The target is an Lrp/AsnC family transcriptional regulator from Microbacterium, possibly just one domain of it.

Target sequence: MDDLILAALRDNSRASATAIARQLGLAPSTVTRRIEALNSEGTITRFTIETATRPLDARAIVEVYCRGNASVSELRKIVAELPHVSLAVTVAGAADAVMVVEGATSAQVSSTIETLRMSPCIERTRTSMVFQDLLT

The site combines a helix running from S106 to R117, a strand from E123 to M129, and nearby stretches around L56 and F131. The binder is a miniprotein of 65 residues that meets this surface with two helices.

Starting binder: SELLKELDKLDIMWFYILSEELKAALAKAGSKKSKNKVYKEFEKIAKESDKIYDAIEEKILKLEQ

Co-folded model of the target and the binder:
Amino acid sequence: MDDLILAALRDNSRASATAIARQLGLAPSTVTRRIEALNSEGTITRFTIETATRPLDARAIVEVYCRGNASVSELRKIVAELPHVSLAVTVAGAADAVMVVEGATSAQVSSTIETLRMSPCIERTRTSMVFQDLLT
Amino acid sequence: SELLKELDKLDIMWFYILSEELKAALAKAGSKKSKNKVYKEFEKIAKESDKIYDAIEEKILKLEQ
Repeated sequence: MDDLILAALRDNSRASATAIARQLGLAPSTVTRRIEALNSEGTITRFTIETATRPLDARAIVEVYCRGNASVSELRKIVAELPHVSLAVTVAGAADAVMVVEGATSAQVSSTIETLRMSPCIERTRTSMVFQDLLT
Repeated sequence: SELLKELDKLDIMWFYILSEELKAALAKAGSKKSKNKVYKEFEKIAKESDKIYDAIEEKILKLEQ
């Protein structure tokens, strides 16, 4: 039941509890309670929008090379304190992690990258400017 | 290494310069054709700077052996 409600919200996050209930053959009060519970227990984290990237936004891909003893837990702490990070993942390959940093200004992006490299477990970074978005 | 740290600083500064110059060039471009030409030129610049960066990094790593 919850998975079907979540799927309906993924398809249309503006769907009402009444519309979802009609679609799924459920009582509207049941759907309302489940959505409220999913919010309160943290299964639904937030509702967001997806927009086209504006041409004046600054965006970079940052390859991160860690000192040999850095842990994923340490990287999570570092990333949690960084503004303007829209993706941060560990990877297989020469780099240890890849991040996407984006902001309204080039200064916001460069400042975040400077803060990242000041962390003691970061050995070096490599920054690639993002030109165009291929998915939007 | 101190040289690699300085290279990282230059990498970030280069990003800032290119990002600001691209923004200015796109603001001057009036058409989709002109904007695509700007992107093509900046992609070429970025590719050449990547080659320079890689060459410098390689030399630093060899010096630190």

All structures and binding effects here are model predictions, and experiments might show something different. Each candidate makes one or more replacements in the running best, initially the starting binder, and is carried forward only if it improves on it.

## Candidate 1: S19->T

Binder S19, in the first helix, hydrogen bonds to target S106. Taken alone, the S19->T variant is predicted to bind less tightly than the running best. Threonine rests against S106 without the hydrogen bond, suggesting that its extra methyl group keeps the hydroxyl from lining up.

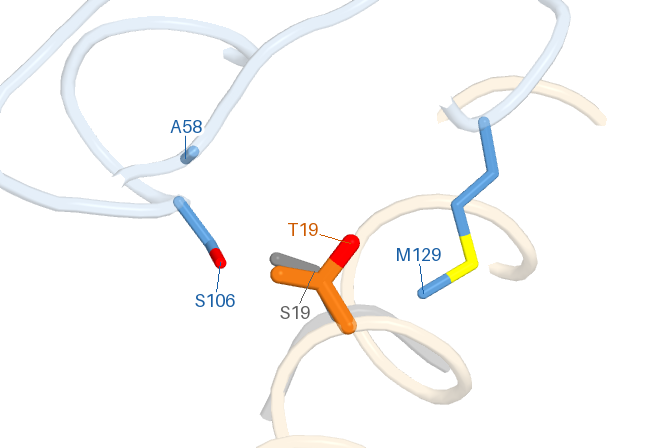
S19->T beside target A58, S106 and M129, with the old side chain gray, the new one orange and target residues blue. Dashes in these pictures mark polar contacts in a single prediction; only those that persist from model to model count as bonds in the text.

## Candidate 2: D11->Y/Y16->F/F42->T

Binder D11 hydrogen bonds to target T127, Y16 lies against S106 and A107, and F42, in the second helix, contacts F131. With these replacements, the binder ends up with worse predicted binding. No reliable bound arrangement emerges, so the loss cannot be traced to any one contact or replacement.

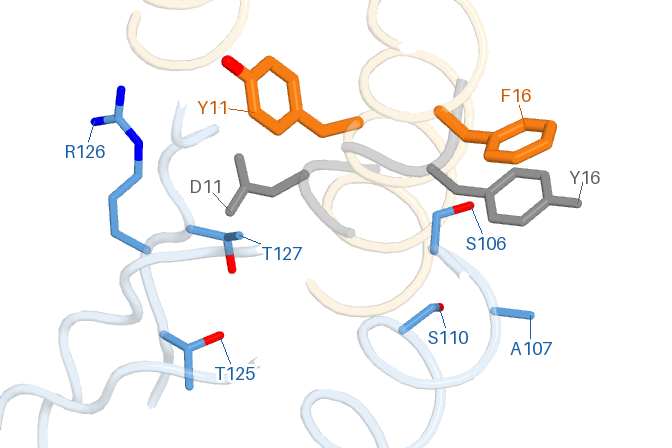
D11->Y and Y16->F with target S106, A107, S110 and T125 to T127.

## Candidate 3: E57->D

Binder E57, late in the second helix, forms a salt bridge with target R124. With E57->D, the design is expected to rank alongside the running best as a binder. The shorter acid keeps the bridge, so exact reach seems unimportant here.

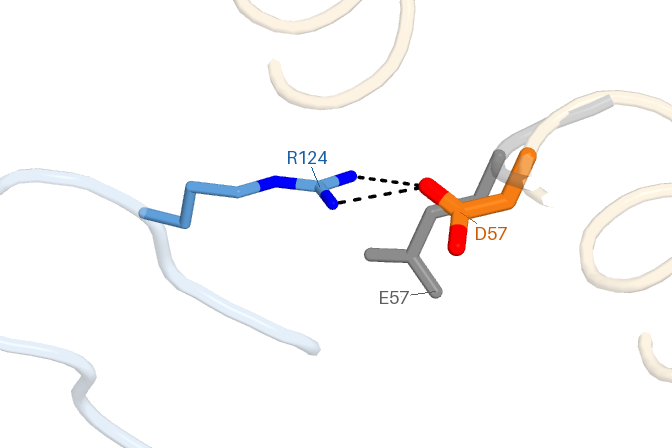
E57->D beside target R124.

## Candidate 4: L4->W

Binder L4, near the start of the first helix, has no lasting contact with the target. The L4->W candidate is predicted to bind more strongly and becomes the running best. Tryptophan lies against target R124, where its broad ring probably covers arginine surface that leucine cannot reach. Binder K5 also no longer sits close to the similarly charged target R67.

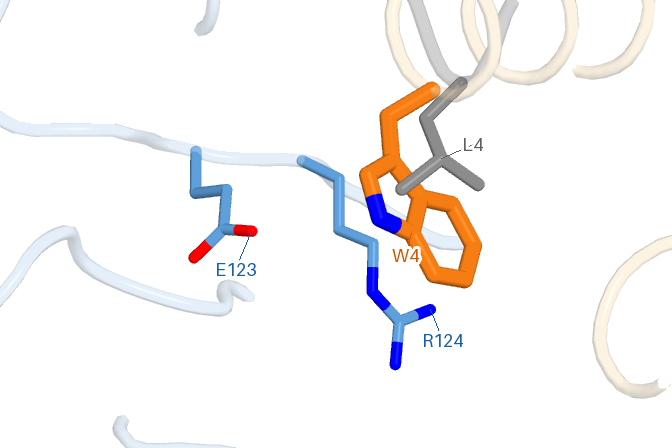
L4->W beside target E123 and R124.

## Candidate 5: I12->V/L26->V/E43->A

Binder I12 nestles against target S110, I113 and E114, L26 grazes P55, and E43 touches F131. Once these replacements are in the sequence, predicted affinity is lower. V12 and A43 keep the same partners, while V26 makes no lasting contact. All three side chains shrink, which may loosen the fit, but their effects cannot be separated.

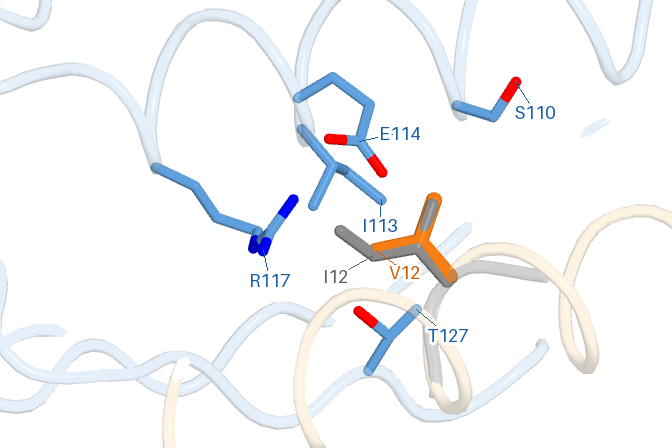
I12->V among target S110, I113, E114, R117 and T127.

## Candidate 6: D50->R

Binder D50, in the second helix, forms a salt bridge with target R126. With D50->R, the binder is expected to hold the target less firmly. The new arginine hydrogen bonds to the backbone of target T127 but puts a positive charge beside R126, and binder D11 loses a hydrogen bond to T127. Trading attraction for repulsion probably outweighs the new bond.

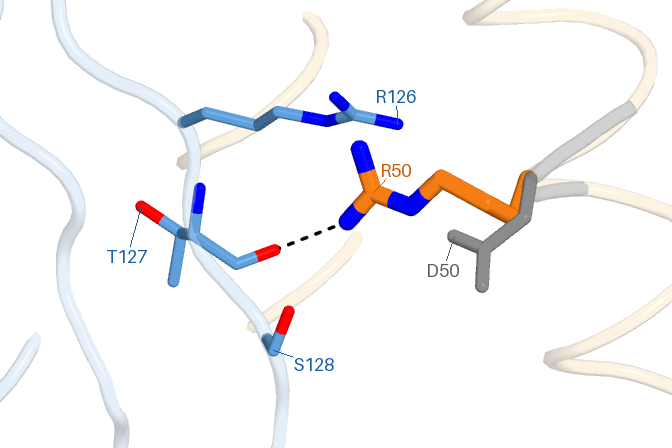
D50->R beside target R126, T127 and S128.

## Candidate 7: Y39->E

Binder Y39, in the second helix, rests on target F131 and Q132. On its own, the Y39->E variant is predicted to bind less tightly than the running best. Glutamate hydrogen bonds to Q132 but gives up F131, and an exposed polar bond is probably poor compensation for contact between rings.

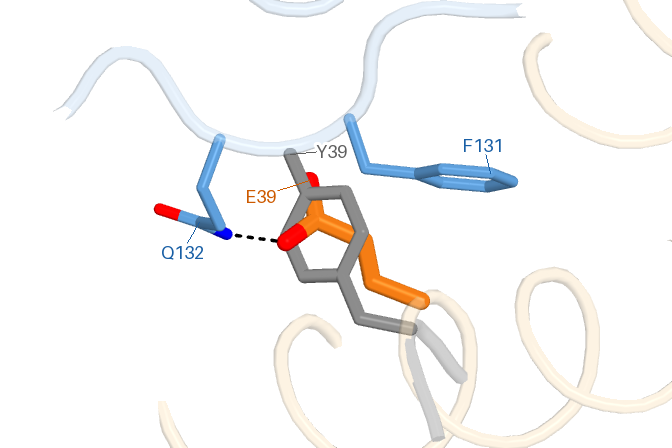
Y39->E beside target F131 and Q132.

## Candidate 8: E20->Q/E43->N/Y53->T

Binder E20 touches and hydrogen bonds to target S106, E43 contacts F131, and Y53 lies against R126. As for this trio, modelled binding ends up far worse. Each new residue keeps its partner, although Q20 retains only the hydrogen bond and binder A46 loses touch with F131. Removing two negative charges and a ring may matter, but the contacts do not explain so large a drop.

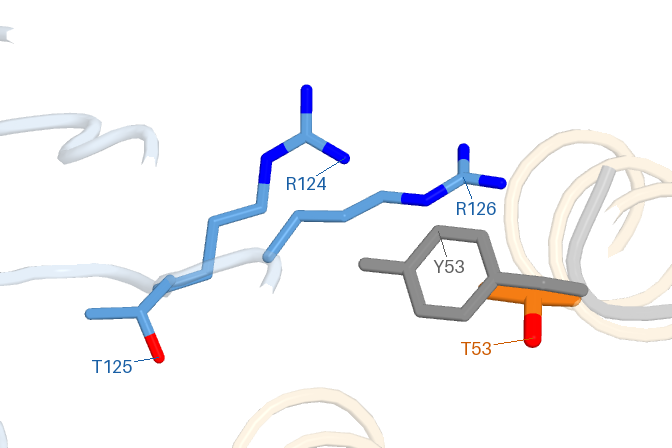
Y53->T beside target R124, T125 and R126.

## Candidate 9: Y53->F

Here only binder Y53, which leans on target R126, changes. With Y53->F, the design is expected to bind about as well as the running best. Phenylalanine still contacts R126, so the tyrosine hydroxyl appears dispensable.

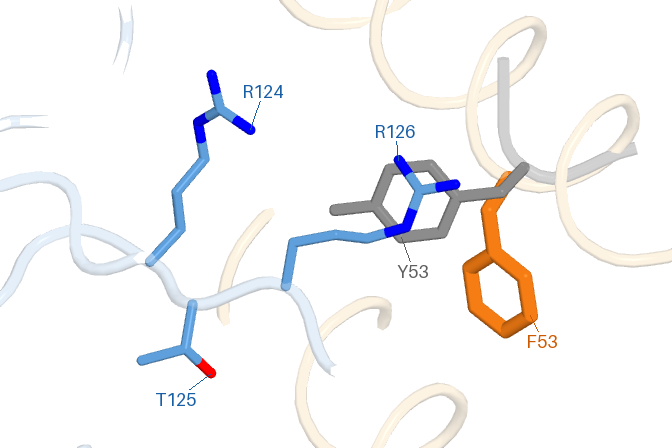
Y53->F beside target R124, T125 and R126.

## Candidate 10: L22->N

Binder L22, in the first helix, fits against target M129 and F131. The L22->N candidate is computed to bind far more weakly than the running best, and its placement on the target becomes uncertain. The likely cause is a polar amide facing a hydrophobic patch, where it would shed water without finding hydrogen-bond partners.

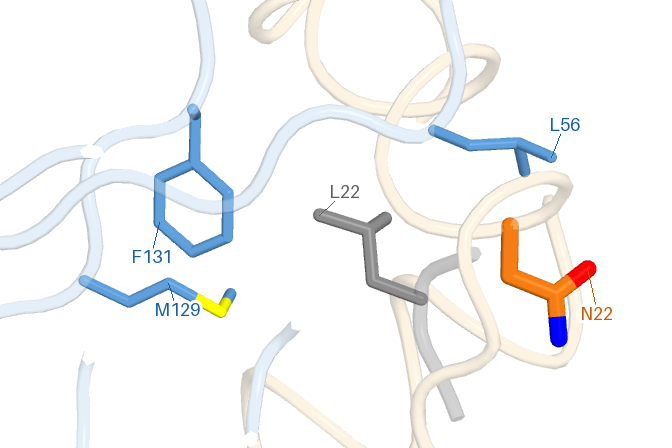
L22->N laid onto the earlier design's pose, with target L56, M129 and F131.

## Candidate 11: Y39->N

Binder Y39, which covers target F131 and Q132, now gives way to a small, neutral amide. Once Y39->N is in the sequence, affinity is expected to be lower. Asparagine only brushes the two residues. Since charged and neutral replacements both fall short, the missing ring is the probable common cause.

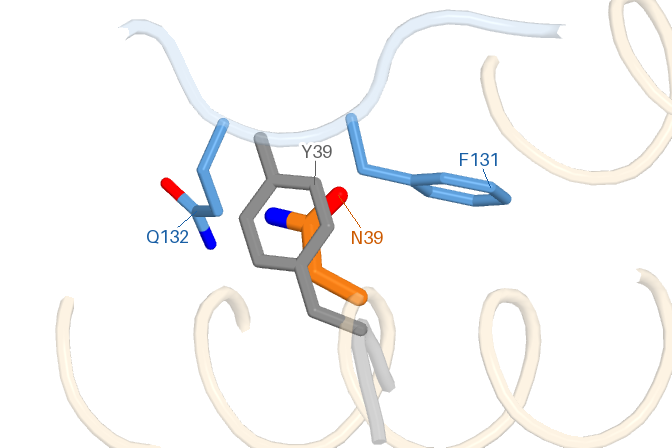
Y39->N beside target F131 and Q132.

## Candidate 12: K23->H

Binder K23, in the first helix, touches target L56. With K23->H, the binder is predicted to hold the target about as firmly. Histidine contacts target L56, D57 and A58 and hydrogen bonds to the backbone of the first two. These additions bring no evident gain, perhaps because they merely replace bonds to water.

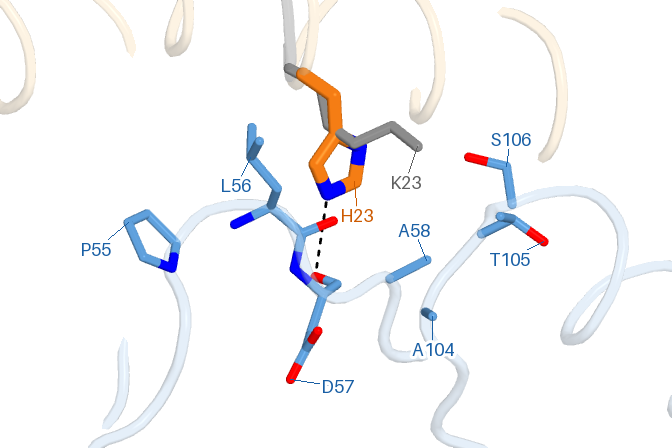
K23->H with target P55 to A58 and A104 to S106.

## Candidate 13: A46->Q

Binder A46, in the second helix, sits against target F131. By itself, the A46->Q variant is computed to bind less tightly than the running best. Glutamine still touches F131, so the contacts offer no clear explanation, though a long polar side chain may suit this hydrophobic spot less well than a methyl group.

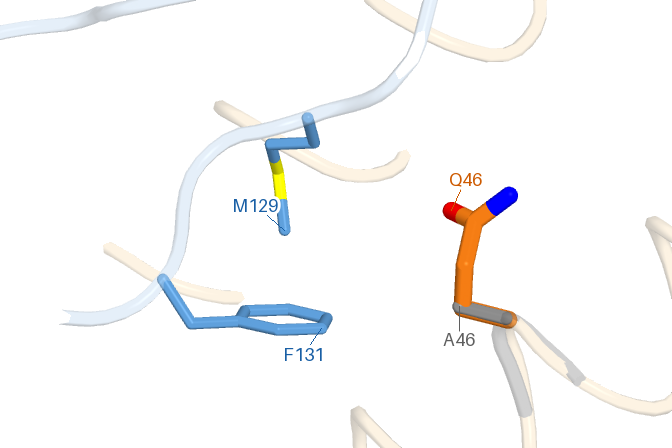
A46->Q beside target M129 and F131.

## Candidate 14: L26->Y

Binder L26, toward the end of the first helix, only skims target P55. As for L26->Y, predicted binding ends up worse. Tyrosine reaches both P55 and L56 of the target, so the added contacts do not account for the result. Leucine may simply fit the binder's own fold better.

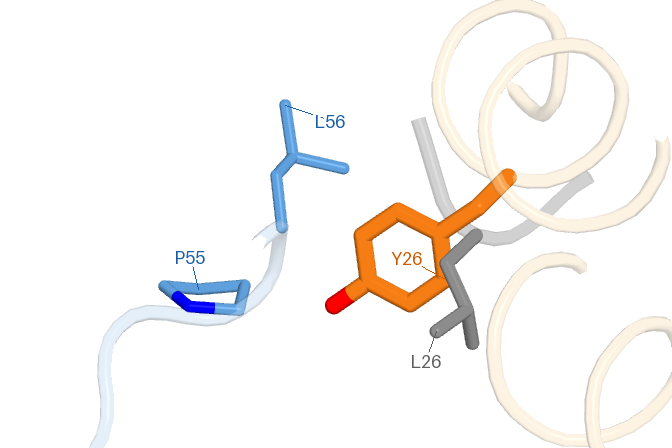
L26->Y beside target P55 and L56.

## Candidate 15: D8->S

Binder D8, in the first helix, touches target R117 and R124 and hydrogen bonds to the backbone of T125. With D8->S, the design is predicted to bind better, and it becomes the running best. Serine keeps the R117 contact and the backbone bond, while binder W4 now touches and hydrogen bonds to target E123. A small hydroxyl may serve the strand without the cost of burying a charge, and leave the tryptophan room to settle.

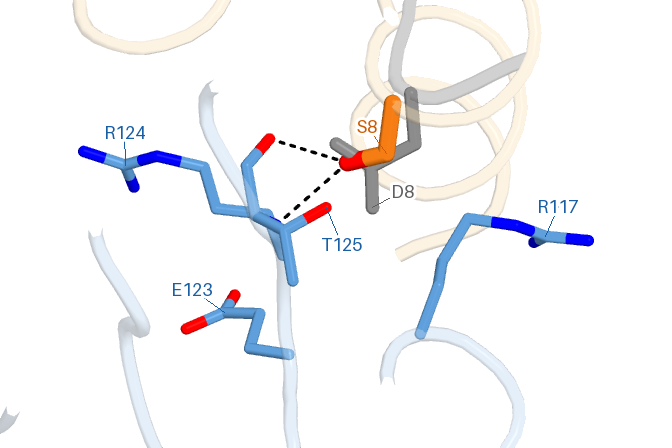
D8->S among target R117, E123, R124 and T125.

## Candidate 16: K5->Q/D11->Q/S31->G

Binder K5 is again close to the positive target R67, D11 touches T127 and bonds to its backbone, and S31, in the connecting loop, has no lasting target contact. This candidate is computed to bind about as strongly as the running best. Q5 hydrogen bonds to target R117 and the backbone of I122 and E123, Q11 keeps the T127 bond and touches R126, and G31 stays clear. A gain at one position could be masking a loss at another.

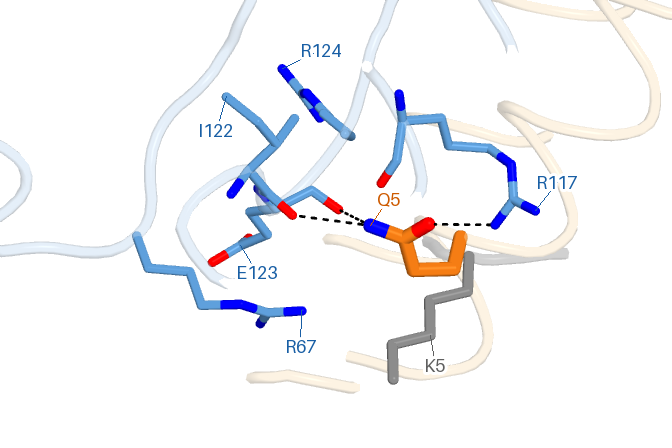
K5->Q among target R67, R117, I122, E123 and R124.

## Candidate 17: K5->Q/N36->Q/Y53->F

Binder K5 lies near target R67, N36 in the second helix has no lasting partner, and Y53 rests on R126. Once these replacements are in the sequence, predicted affinity is higher, and all three enter the running best. Q5 again bonds to target R117, I122 and E123, Q36 hydrogen bonds to Q132, and F53 only grazes R126. Binder D11 also gains a salt bridge to R126. Relieved repulsion and new hydrogen bonds are plausible causes, but neither glutamine is tested alone.

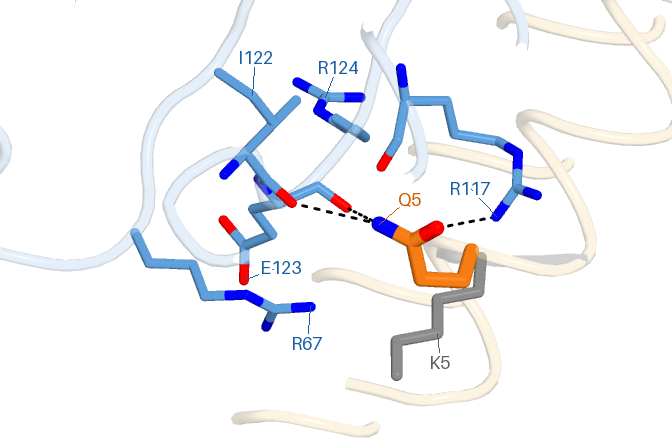
K5->Q with target R67, R117 and I122 to R124.

## Candidate 18: E43->D

Binder E43 flanks target F131. With E43->D, the binder is expected to hold the target about as firmly. Aspartate keeps that contact, although binder A46 loses its own, so either acid appears adequate here.

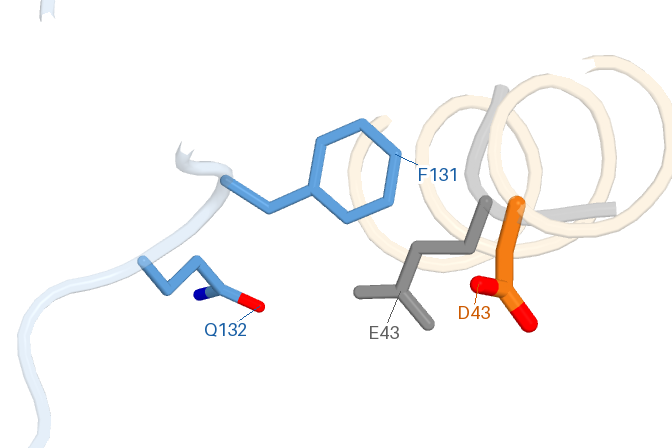
E43->D beside target F131 and Q132.

## Candidate 19: I12->Y/Y39->G/E57->W

Binder I12 fits among target S110, I113, E114 and R117, Y39 covers F131 and Q132, and E57 now bridges to both R124 and R126. Taken together, these replacements are predicted to leave binding far weaker than in the running best. The binder shifts on the target: Y12 loses S110, G39 has no lasting contact, and W57 touches R126 without either salt bridge. Crowding, a missing ring and lost charge could each contribute.

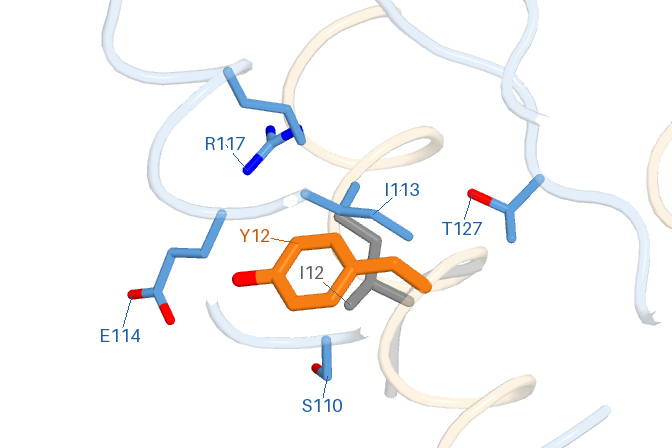
I12->Y with target S110, I113, E114, R117 and T127, with the old binder laid onto the new pose.

## What the target favors

The overall best is candidate 17, carrying L4->W/K5->Q/D8->S/N36->Q/Y53->F. It is predicted to bind far better than the starting binder, with a confidently modelled interface.

Final binder: SELWQELSKLDIMWFYILSEELKAALAKAGSKKSKQKVYKEFEKIAKESDKIFDAIEEKILKLEQ

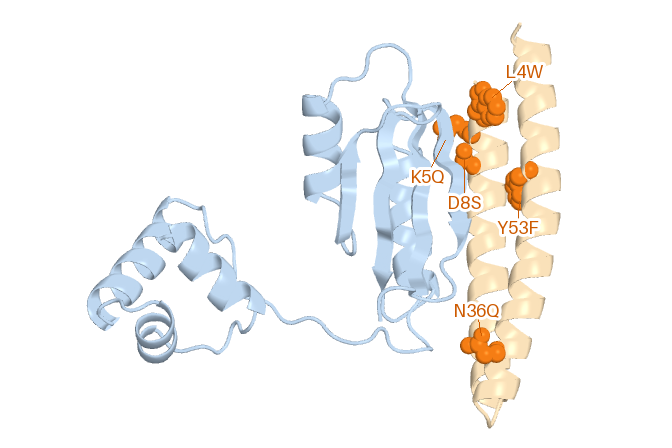
The final complex, with the target pale blue, the binder pale orange and side chains that differ from the start shown as orange spheres.

The predictions favor hydrophobic cover for target M129 and F131, with leucine at binder position 22, an aromatic ring at 39 and a small alanine at 46. Binder F15, L18 and F42 share this patch and I12 fits against the target helix, though none is varied alone.

Along the arginine-bearing strand, they favor tryptophan at binder position 4, serine at 8 and acids facing R124 and R126, especially D50, while either acid serves at 57. Serine at 19 supplies a hydrogen bond to target S106. Glutamines at 5 and 36 add further bonds, but are supported only in combination.

The predictions argue against positive charge beside target R126, polar replacements at binder positions 22, 39 and 46, and threonine at 19. Extra contacts at the rim, as at binder positions 23 and 26, do not by themselves improve predicted binding.